# Side-chain swaps in a minibinder against flagellar protein FlgN

The target is flagellar protein FlgN from Thermodesulfobacteriota.

Target sequence: MTSVDELLRRTVEQYRELLEIFTSLEGPLARGERELIEERVAAMEACQAEVRELDAALMAQVTRQGLPTHLLPLGREYRELLEQAAECNQALLERARVHQALVAAELAELKGNQTALAGYRLPEESRGRGLSGSY

Starting binder: DDFDEEFDELLEIFKKLKDDDDDDDDDDDEIKILILLLDLYTNQLKFRLALIEAIIDENDPEAIEKIEEIEKEFEKKAKKIFKILDEKD

Predicted structure:
Amino acid sequence: MTSVDELLRRTVEQYRELLEIFTSLEGPLARGERELIEERVAAMEACQAEVRELDAALMAQVTRQGLPTHLLPLGREYRELLEQAAECNQALLERARVHQALVAAELAELKGNQTALAGYRLPEESRGRGLSGSY
Amino acid sequence: DDFDEEFDELLEIFKKLKDDDDDDDDDDDEIKILILLLDLYTNQLKFRLALIEAIIDENDPEAIEKIEEIEKEFEKKAKKIFKILDEKD
């Protein structure tokens, strides 16, 4: 029981930290601040690794033994934090997809402009050869 | 069990991809990798949520059905990600 109590308490604490990291990513993603995004993603990955270890250890114990009744309130808090983390993670996913779409649209616009310029030069090249082919 | 093992394998592959960022071929690959990671984390978090709901509600059949749906969704995403990673290799 002490092990389950401590695992659950630590897991809840780590999810609170994870949620703070998720919140810290929203601004950089919206503004395209690449260095901040990389820094926060590294922090997120480190926190997720610790959370995964705690989740696995916790689930291994509670799947076999159930959750003791005195821990039900903390178990419900864990459930609420999981729900919030999933929602925040999905919101970050949407922001990242929007950012990717904006970058892709800018690149396509630039490539279109370069193609038009190349086509303009091509007629001049053809004109010089075909039109003036006289001596 | 199988979910966690497959998830850990994908994470190790992502760590290697981040370290193999020595080519300058795609600056937008970091955002693509982030999107894939966030998608995987969303599935893992939903899987954990369904598990704890089943435990708190003493094996509620609705929670068990959610676990099965999330596992199927994860397997589809994992297959797509492994295919993408193999093509980059």
């Amino acid at each position: 029981m002490t092990s389950v109590d401590e695992l659950l308490r630590r897991t809840v604490e780590q999810y609170r930290e994870l949620l703070e990291i998720f919140t810290s990513l929203e601004g950089p993603l919206a503004r395209g601040e690449r260095e901040l995004i990389e820094e926060r993603v590294a922090a997120m990955e480190a926190c997720q690794a610790e959370v995964r270890e705690l989740d696995a250890a916790l689930m291994a114990q509670v799947t076999r033994q159930g959750l003791p009744t005195h821990l039900l309130p903390l178990g419900r808090e864990y459930r609420e934090l999981l729900e919030q983390a999933a929602e925040c993670n999905q919101a970050l996913l949407e922001r990242a997809r929007v950012h990717q779409a904006l970058v892709a649209a800018e690149l396509a616009e630039l490539k279109g402009n370069q193609t038009a310029l190349a086509g303009y030069r091509l007629p001049e090249e053809s004109r010089g050869r075909g039109l003036s082919g006289s001596y | 069990d199988d979910f966690d093992e497959e998830f850990d394998e994908l994470l190790e592959i992502f760590k290697k991809l981040k370290d193999d960022d020595d080519d300058d071929d795609d600056d937008d690959d970091e955002i693509k990798i982030l999107i894939l990671l966030l998608d995987l984390y969303t599935n893992q978090l939903k899987f954990r949520l369904a598990l704890i709901e089943a435990i708190i509600d003493e094996n509620d059949p609705e929670a068990i059905e959610k676990i099965e749906e999330i596992e199927k969704e994860f397997e589809k995403k994992a297959k797509k990600i492994f295919k993408i990673l193999d093509e980059k290799d």

Every structure and outcome here comes from computational prediction, not from measurement.

## 1. L45I/R48N

With L45I/R48N in place, the binder is predicted to bind more loosely. In the binder's second helix, Leu45 sits against target Tyr15, Ala85, Ala86 and Asn89, while Arg48 lies along target Leu82 and forms a salt bridge with Asp55. Asparagine cannot replace that charge, but the mutant has no reliable docked position, so its contacts offer no explanation. The starting binder remains the working design.

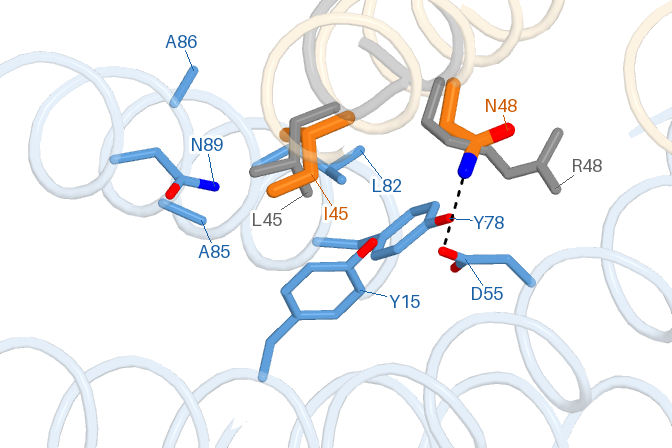
R48N and L45I near target Tyr15, Asp55, Leu82 and Asn89, with old side chains gray, new ones orange and target residues blue. The close-ups each come from a single predicted structure, whose polar contacts are dashed; the text counts only contacts that most of the models share.

## 2. L51K/I56V

After L51K/I56V, the modelled binder holds the target less tightly than the working design does. Binder Leu51 covers target Met59, a contact lysine does not sustain. The shorter Val56 leaves target Gly75 and Arg76 and only grazes Leu67. Lost nonpolar contact is the likely cost, and neither swap is kept.

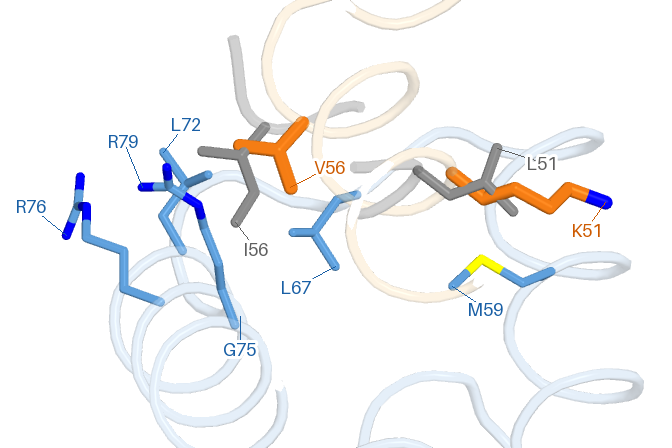
I56V and L51K beside target Met59, Leu67, Gly75 and Arg76.

## 3. F7V/L49I

For the F7V/L49I mutant, the predicted interface binds worse. Phe7, in the binder's first helix, rests against target Arg52, but valine makes no lasting contact. Ile49 keeps leucine's contacts with target Leu82 and Glu83 and loses Arg79. Either loss could matter, and the mutant is dropped.

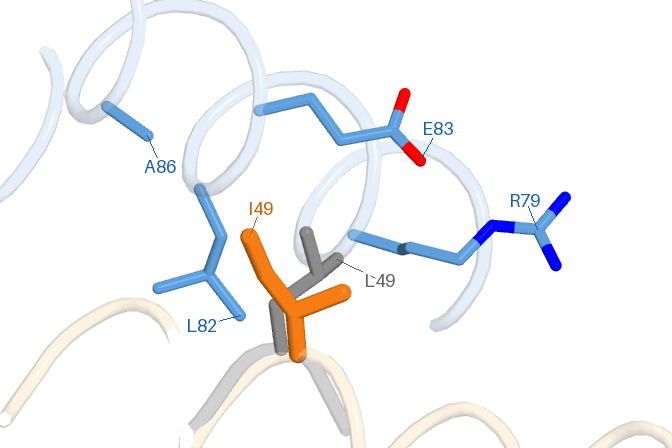
L49I among target Arg79, Leu82 and Glu83.

## 4. D27N/Y41H

D27N/Y41H is expected to weaken the complex. Binder position 27 only brushes target Arg34 with either side chain. Binder Tyr41 lies against target Met44 and Gln48, whereas the smaller histidine hydrogen-bonds to Gln48 and loses Met44. The new bond may not repay the lost contact, and the working design stands.

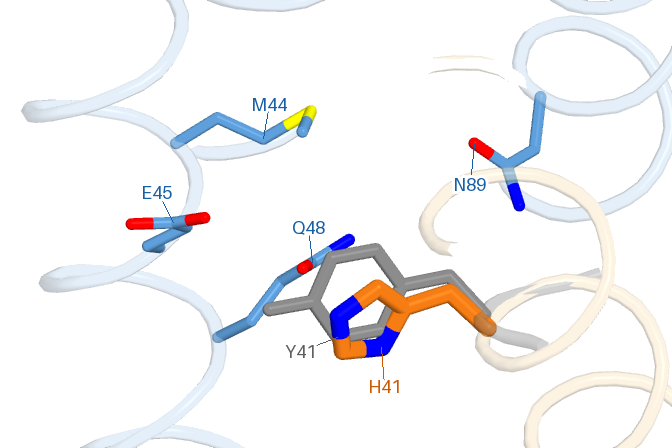
Y41H next to target Met44 and Gln48.

## 5. I31L/L38I

Once I31L/L38I is introduced, computed binding is looser. Binder Leu31 keeps target Gln100 but lets go of His99. Binder Ile38 retains target Leu93 and the backbone hydrogen bond to Asn89, while losing Met44 and Leu92. The whole binder also shifts, breaking its Glu30 salt bridge to target Arg34, so the blame is hard to place. The pair is set aside.

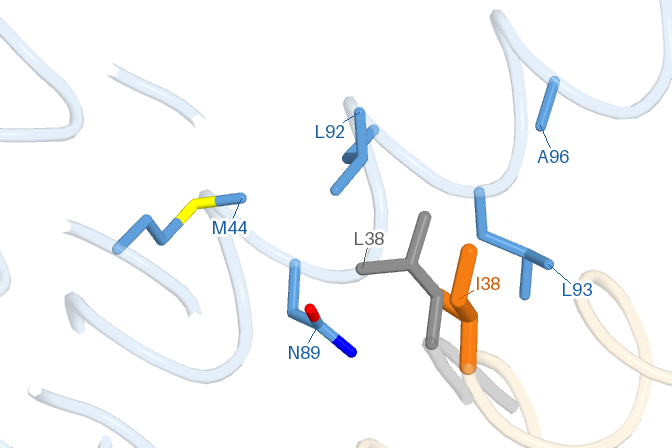
L38I near target Met44, Asn89, Leu92 and Leu93.

## 6. I35L/L49V

After I35L/L49V, the predicted grip is weaker than the working design's. Binder Leu35 touches the same target residues as isoleucine: Leu93, Ala96, Arg97 and Gln100. Binder Val49 loses target Arg79, as Ile49 did, suggesting that branching near the backbone fits poorly here. The binder shifts too, and neither swap stays.

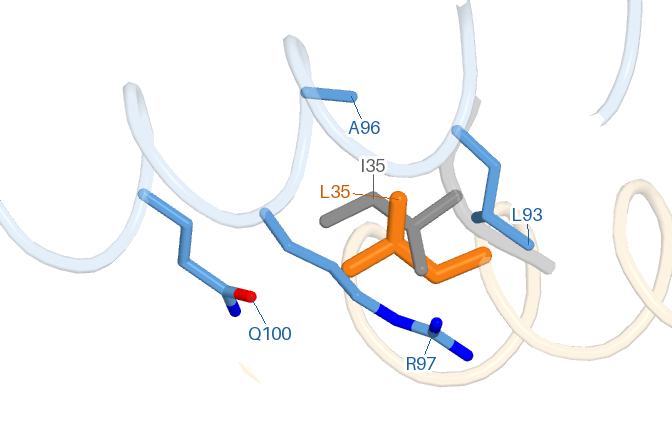
I35L against target Leu93, Ala96, Arg97 and Gln100.

## 7. L34D/Y41F

The L34D/Y41F interface is modelled to bind worse. Binder Leu34 covers target Val41, while aspartate gives that up and brings a negative charge near target Glu45, probably causing repulsion. Binder Phe41 keeps target Gln48 but loses Met44. A salt bridge appears between binder Asp39 and target Arg97, but the mutant is not kept.

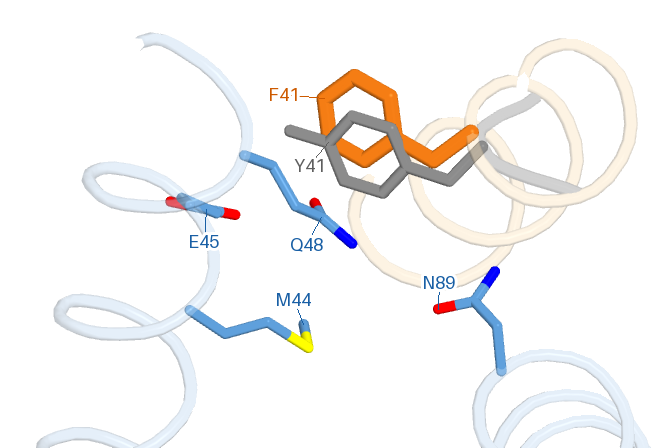
Y41F beside target Met44, Glu45 and Gln48.

## 8. I35T/T42Q

I35T/T42Q is expected to strengthen the complex. Binder Thr35 gives up target Ala96 and Arg97, stays against Leu93 and hydrogen-bonds to Gln100. At binder position 42, threonine only bonds to target Asn89. The longer glutamine keeps that bond, lies against Ala86 and Gln90, and hydrogen-bonds to their backbone. That reach is a plausible source of the gain, though the swaps are not tested separately. This becomes the working design.

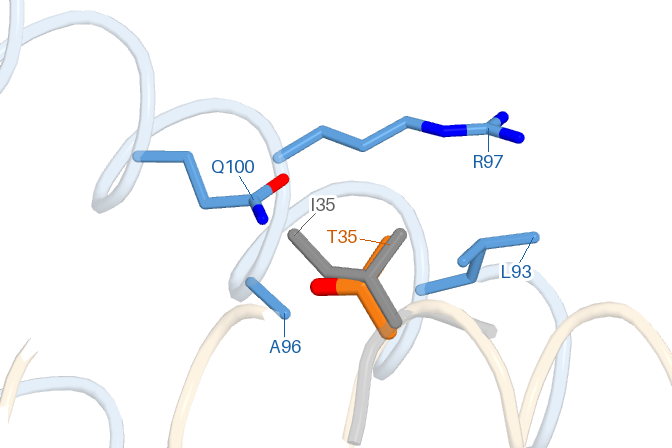
I35T among target Leu93, Ala96, Arg97 and Gln100.

## 9. K15E/E30N

With K15E/E30N, the binder is predicted to bind about as before. Binder Asn30 replaces a like-charge encounter with target Glu38 by a hydrogen bond. Meanwhile binder position 15, previously without a stable partner, puts a negative charge near target Glu45. The effects may cancel or may both be small, and the working design is unchanged.

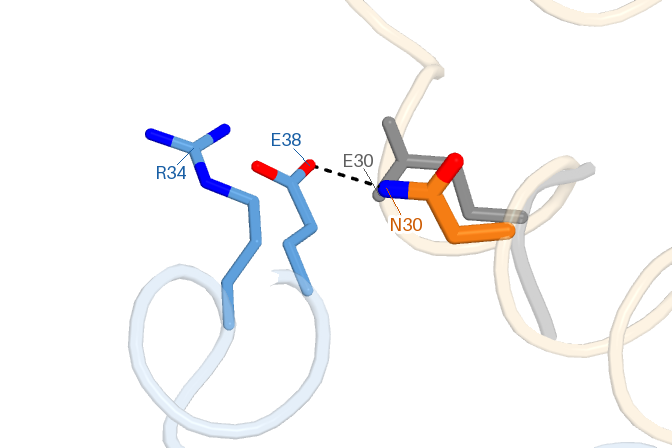
E30N near target Arg34 and Glu38.

## 10. Y41R/I55V

After Y41R/I55V, the modelled binder holds on far more loosely than the working design. Binder Arg41 reaches target Phe22, Met44 and Asn89 and hydrogen-bonds to Gln48, but placing a charge among partly nonpolar neighbors is probably costly. The salt bridge from binder Lys18 to target Glu45 also disappears. Binder Val55 keeps target Val62 and adds Gly66. Both swaps are discarded.

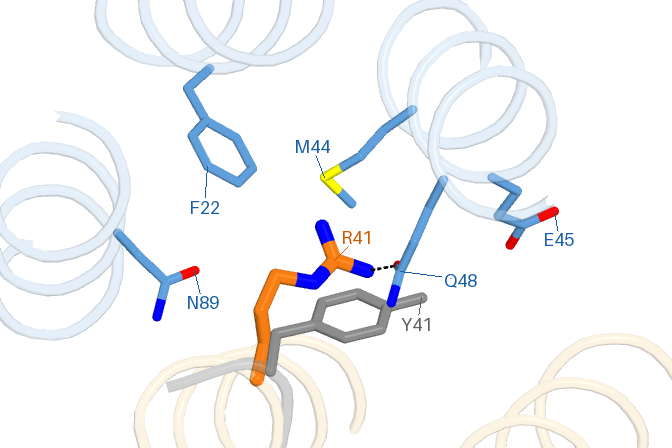
Y41R among target Phe22, Met44, Gln48 and Asn89.

## 11. Q42G/L45V

For Q42G/L45V, the computed interface binds much worse. Glycine strips binder position 42 of its contacts with target Ala86 and Gln90, leaving a backbone hydrogen bond to Asn89, and it tends to destabilize helices. Binder Val45 picks up target Leu82 but no longer reaches Tyr15 or Asn89. Shrinking both probably leaves the middle of the interface underfilled, and the mutant is dropped.

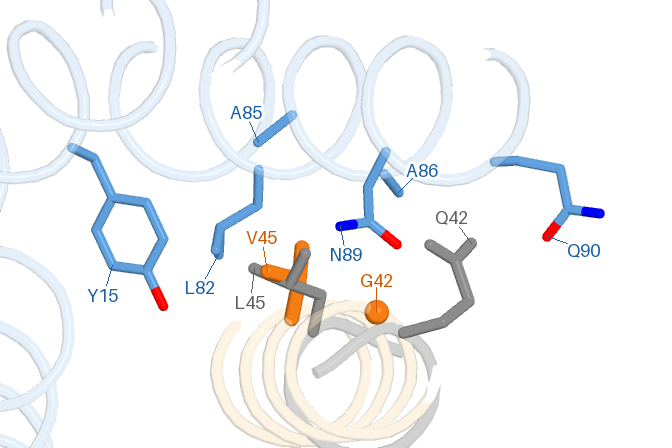
L45V and Q42G facing target Tyr15, Ala86, Asn89 and Gln90.

## 12. L45Y/I52F

L45Y/I52F is expected to make the complex stronger. Binder Tyr45 keeps leucine's partners, extends to target Leu18, and hydrogen-bonds to Gln48 and Asn89. A ring with a hydroxyl suits this mix of nonpolar and amide side chains. Binder Phe52 keeps target Met59, Tyr78 and Arg79 and adds Gly75, which binder Ile56 releases. Better filling at either site could explain the gain, and both swaps enter the working design.

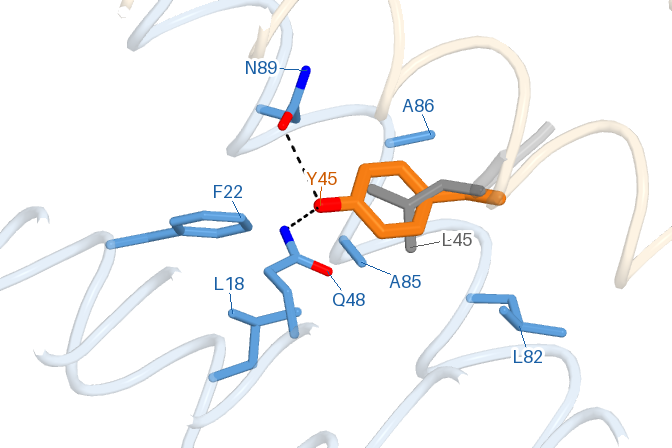
L45Y among target Leu18, Phe22, Gln48 and Asn89.

## 13. F7K/Q44M

Once F7K/Q44M is made, predicted binding loosens. Binder Phe7 and Gln44 both lean on target Arg52, with Gln44 also hydrogen-bonding to it, and neither replacement finds a stable partner. Binder Asp4 and Asp8 lose their links to Arg52 as well. Dismantling this cluster is the likely cause, and the working design stands.

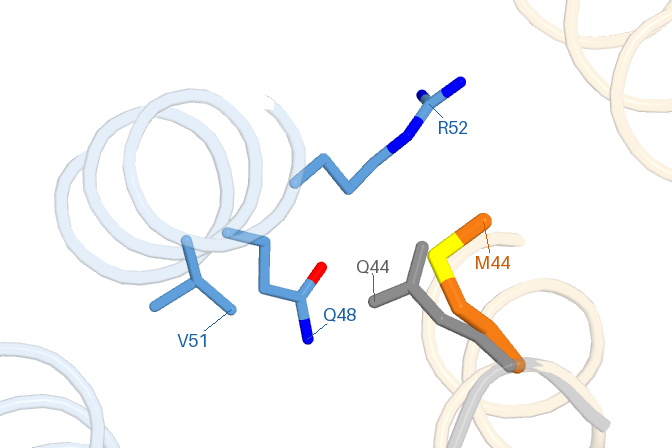
Q44M near target Gln48 and Arg52.

## 14. I31K/Y41Q

After I31K/Y41Q, the binder is predicted to hold on far less tightly than the working design. Binder Lys31 stays against target His99 and Gln100 and adds hydrogen bonds. Binder Gln41 keeps target Gln48, touches Met44 and bonds to Asn89. These contacts do not explain the drop, though polar groups must shed water to bind, and new bonds may not repay that cost. Neither swap is kept.

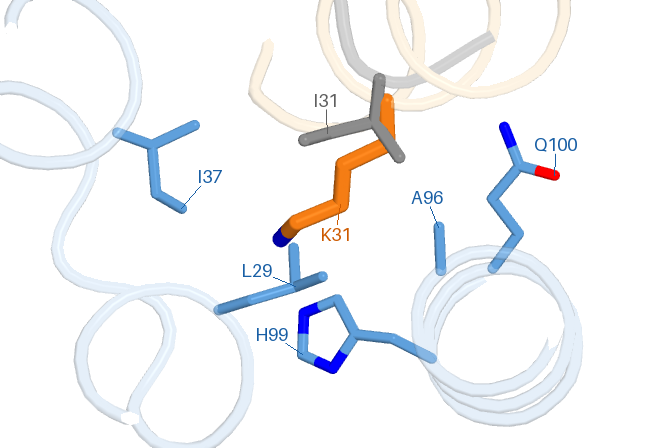
I31K beside target His99 and Gln100.

## 15. L38R/L51F

The L38R/L51F interface binds much worse in the model. Binder Arg38 hydrogen-bonds to target Gln48 and Asn89 but loses Leu92, and it brings a charge into the nonpolar area around Met44 and Leu93. Binder Phe51 touches target Met59 just as leucine does, so the arginine is the likelier culprit. The mutant is set aside.

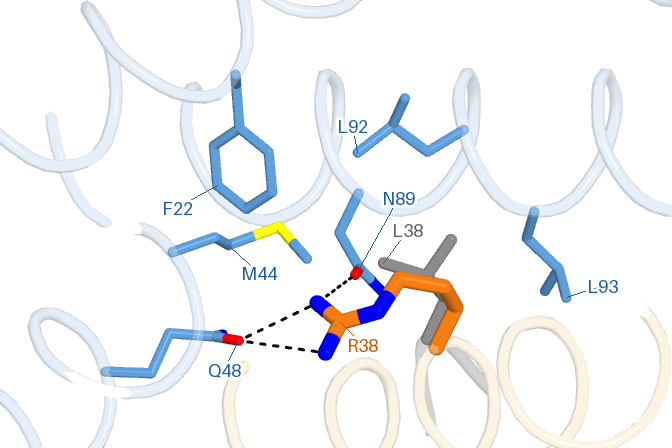
L38R among target Met44, Gln48, Asn89, Leu92 and Leu93.

## 16. T35V/L38I

T35V/L38I is expected to strengthen the complex. Binder Val35 gives up threonine's hydrogen bond and its contact with target Leu93, and rests against Ala96, Arg97 and Gln100. Binder Ile38 loses target Met44 but holds Leu92, Leu93 and the backbone bond to Asn89. These branched nonpolar residues may fit well together, though the contacts show no obvious net gain. L38I also appears in the weaker mutant 5, so its partner swap or the surrounding sequence seems to matter. Both swaps join the working design.

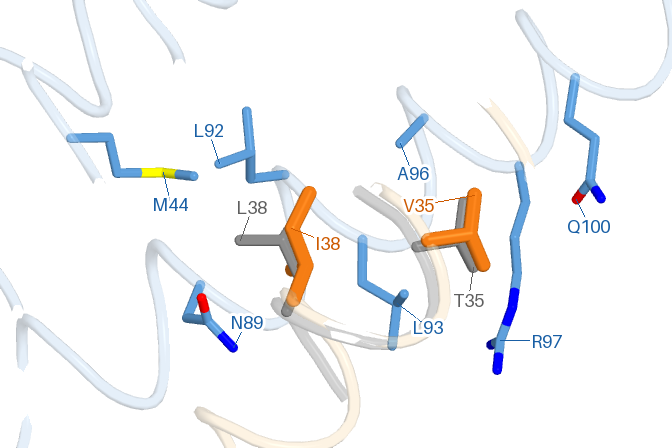
L38I and T35V against target Leu92, Leu93, Ala96, Arg97 and Gln100.

## 17. I31V/R48F

With I31V/R48F, computed binding is far looser. Binder Val31 keeps target His99 and Gln100. Binder Phe48 touches target Arg52, Asp55 and Met59, but loses Leu82 and cannot form arginine's salt bridge. Leaving Asp55 beside an uncharged ring is the probable cost, and the mutant is dropped.

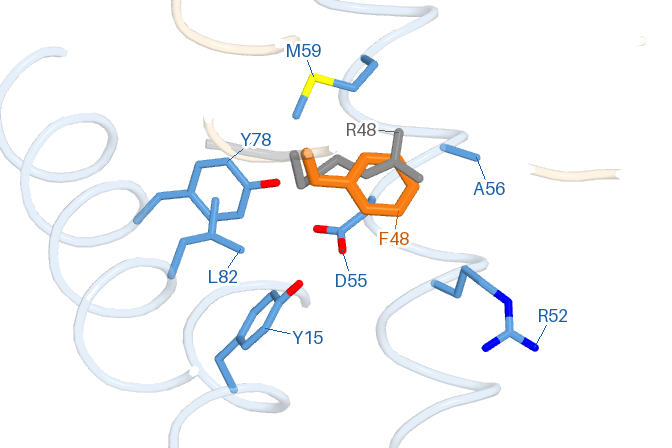
R48F near target Arg52, Asp55, Met59 and Leu82.

## 18. R48F/L49I

After R48F/L49I, the predicted hold is much weaker than the working design's. This time binder Phe48 keeps target Leu82 and adds Ala56, yet the Asp55 salt bridge is still missing. Binder Ile49 again loses target Arg79. Large drops with different partner swaps point toward R48F, and the working design is unchanged.

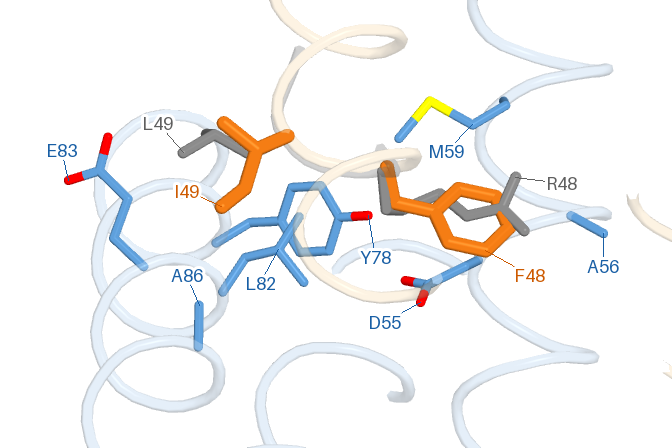
R48F and L49I facing target Asp55, Met59, Leu82 and Glu83.

## 19. D8F/I31L

For D8F/I31L, the modelled interface binds worse. Binder Phe8 forfeits aspartate's salt bridge to target Arg52 and finds no lasting contact, while binder Asp4 and Tyr41 lose links to the same arginine. Binder Leu31 keeps target His99 and Gln100 and adds Val103, so the losses around Arg52 are the more apparent explanation. Neither swap is kept.

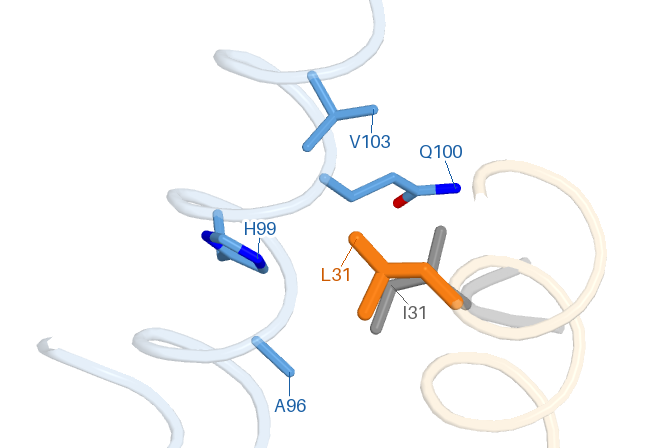
I31L beside target His99, Gln100 and Val103.

## What the predictions favor against FlgN

The best design is mutant 16, which differs from the start by I35V/L38I/T42Q/L45Y/I52F. It is predicted to bind far better than the starting binder, with a confidently modelled interface.

Final binder: DDFDEEFDELLEIFKKLKDDDDDDDDDDDEIKILVLLIDLYQNQYKFRLALFEAIIDENDPEAIEKIEEIEKEFEKKAKKIFKILDEKD

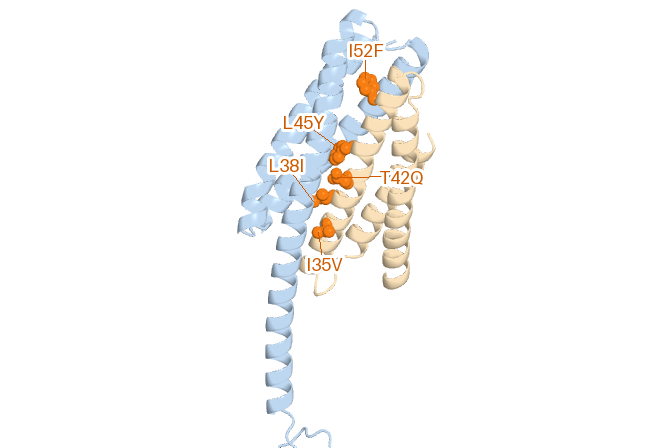
The final complex, with the target pale blue, the binder pale orange and side chains that differ from the start as orange spheres.

Because swaps come in pairs, individual preferences are inferences. The binder's second helix carries most of the interface. At its center, the predictions favor side chains that fill space and hydrogen-bond: Gln42 against target Ala86, Asn89 and Gln90, and Tyr45 reaching target Tyr15, Leu18, Phe22 and Gln48. Binder Tyr41 is worth keeping, since every mutant replacing it fares worse.

On either side, nonpolar residues are favored. Binder Ile31, Leu34, Val35 and Ile38 cover target Val41 and the stretch from Leu92 to Gln100. Binder Leu49, Leu51, Phe52 and Ile55 cover target Met59, Val62, Tyr78, Arg79 and Leu82.

Charges do best opposite a complementary partner. The predictions favor binder Arg48 facing target Asp55, and binder Asp8, supported by Asp4, Phe7 and Gln44, around target Arg52.

They disfavor arginine at binder positions 38 and 41, lysine at 31 and 51, aspartate at 34, shrinking 42 and 45, isoleucine or valine at 49, and trading a salt bridge for an aromatic ring. Extra hydrogen bonds do not guarantee a predicted gain, especially when they bring a charge into a nonpolar patch.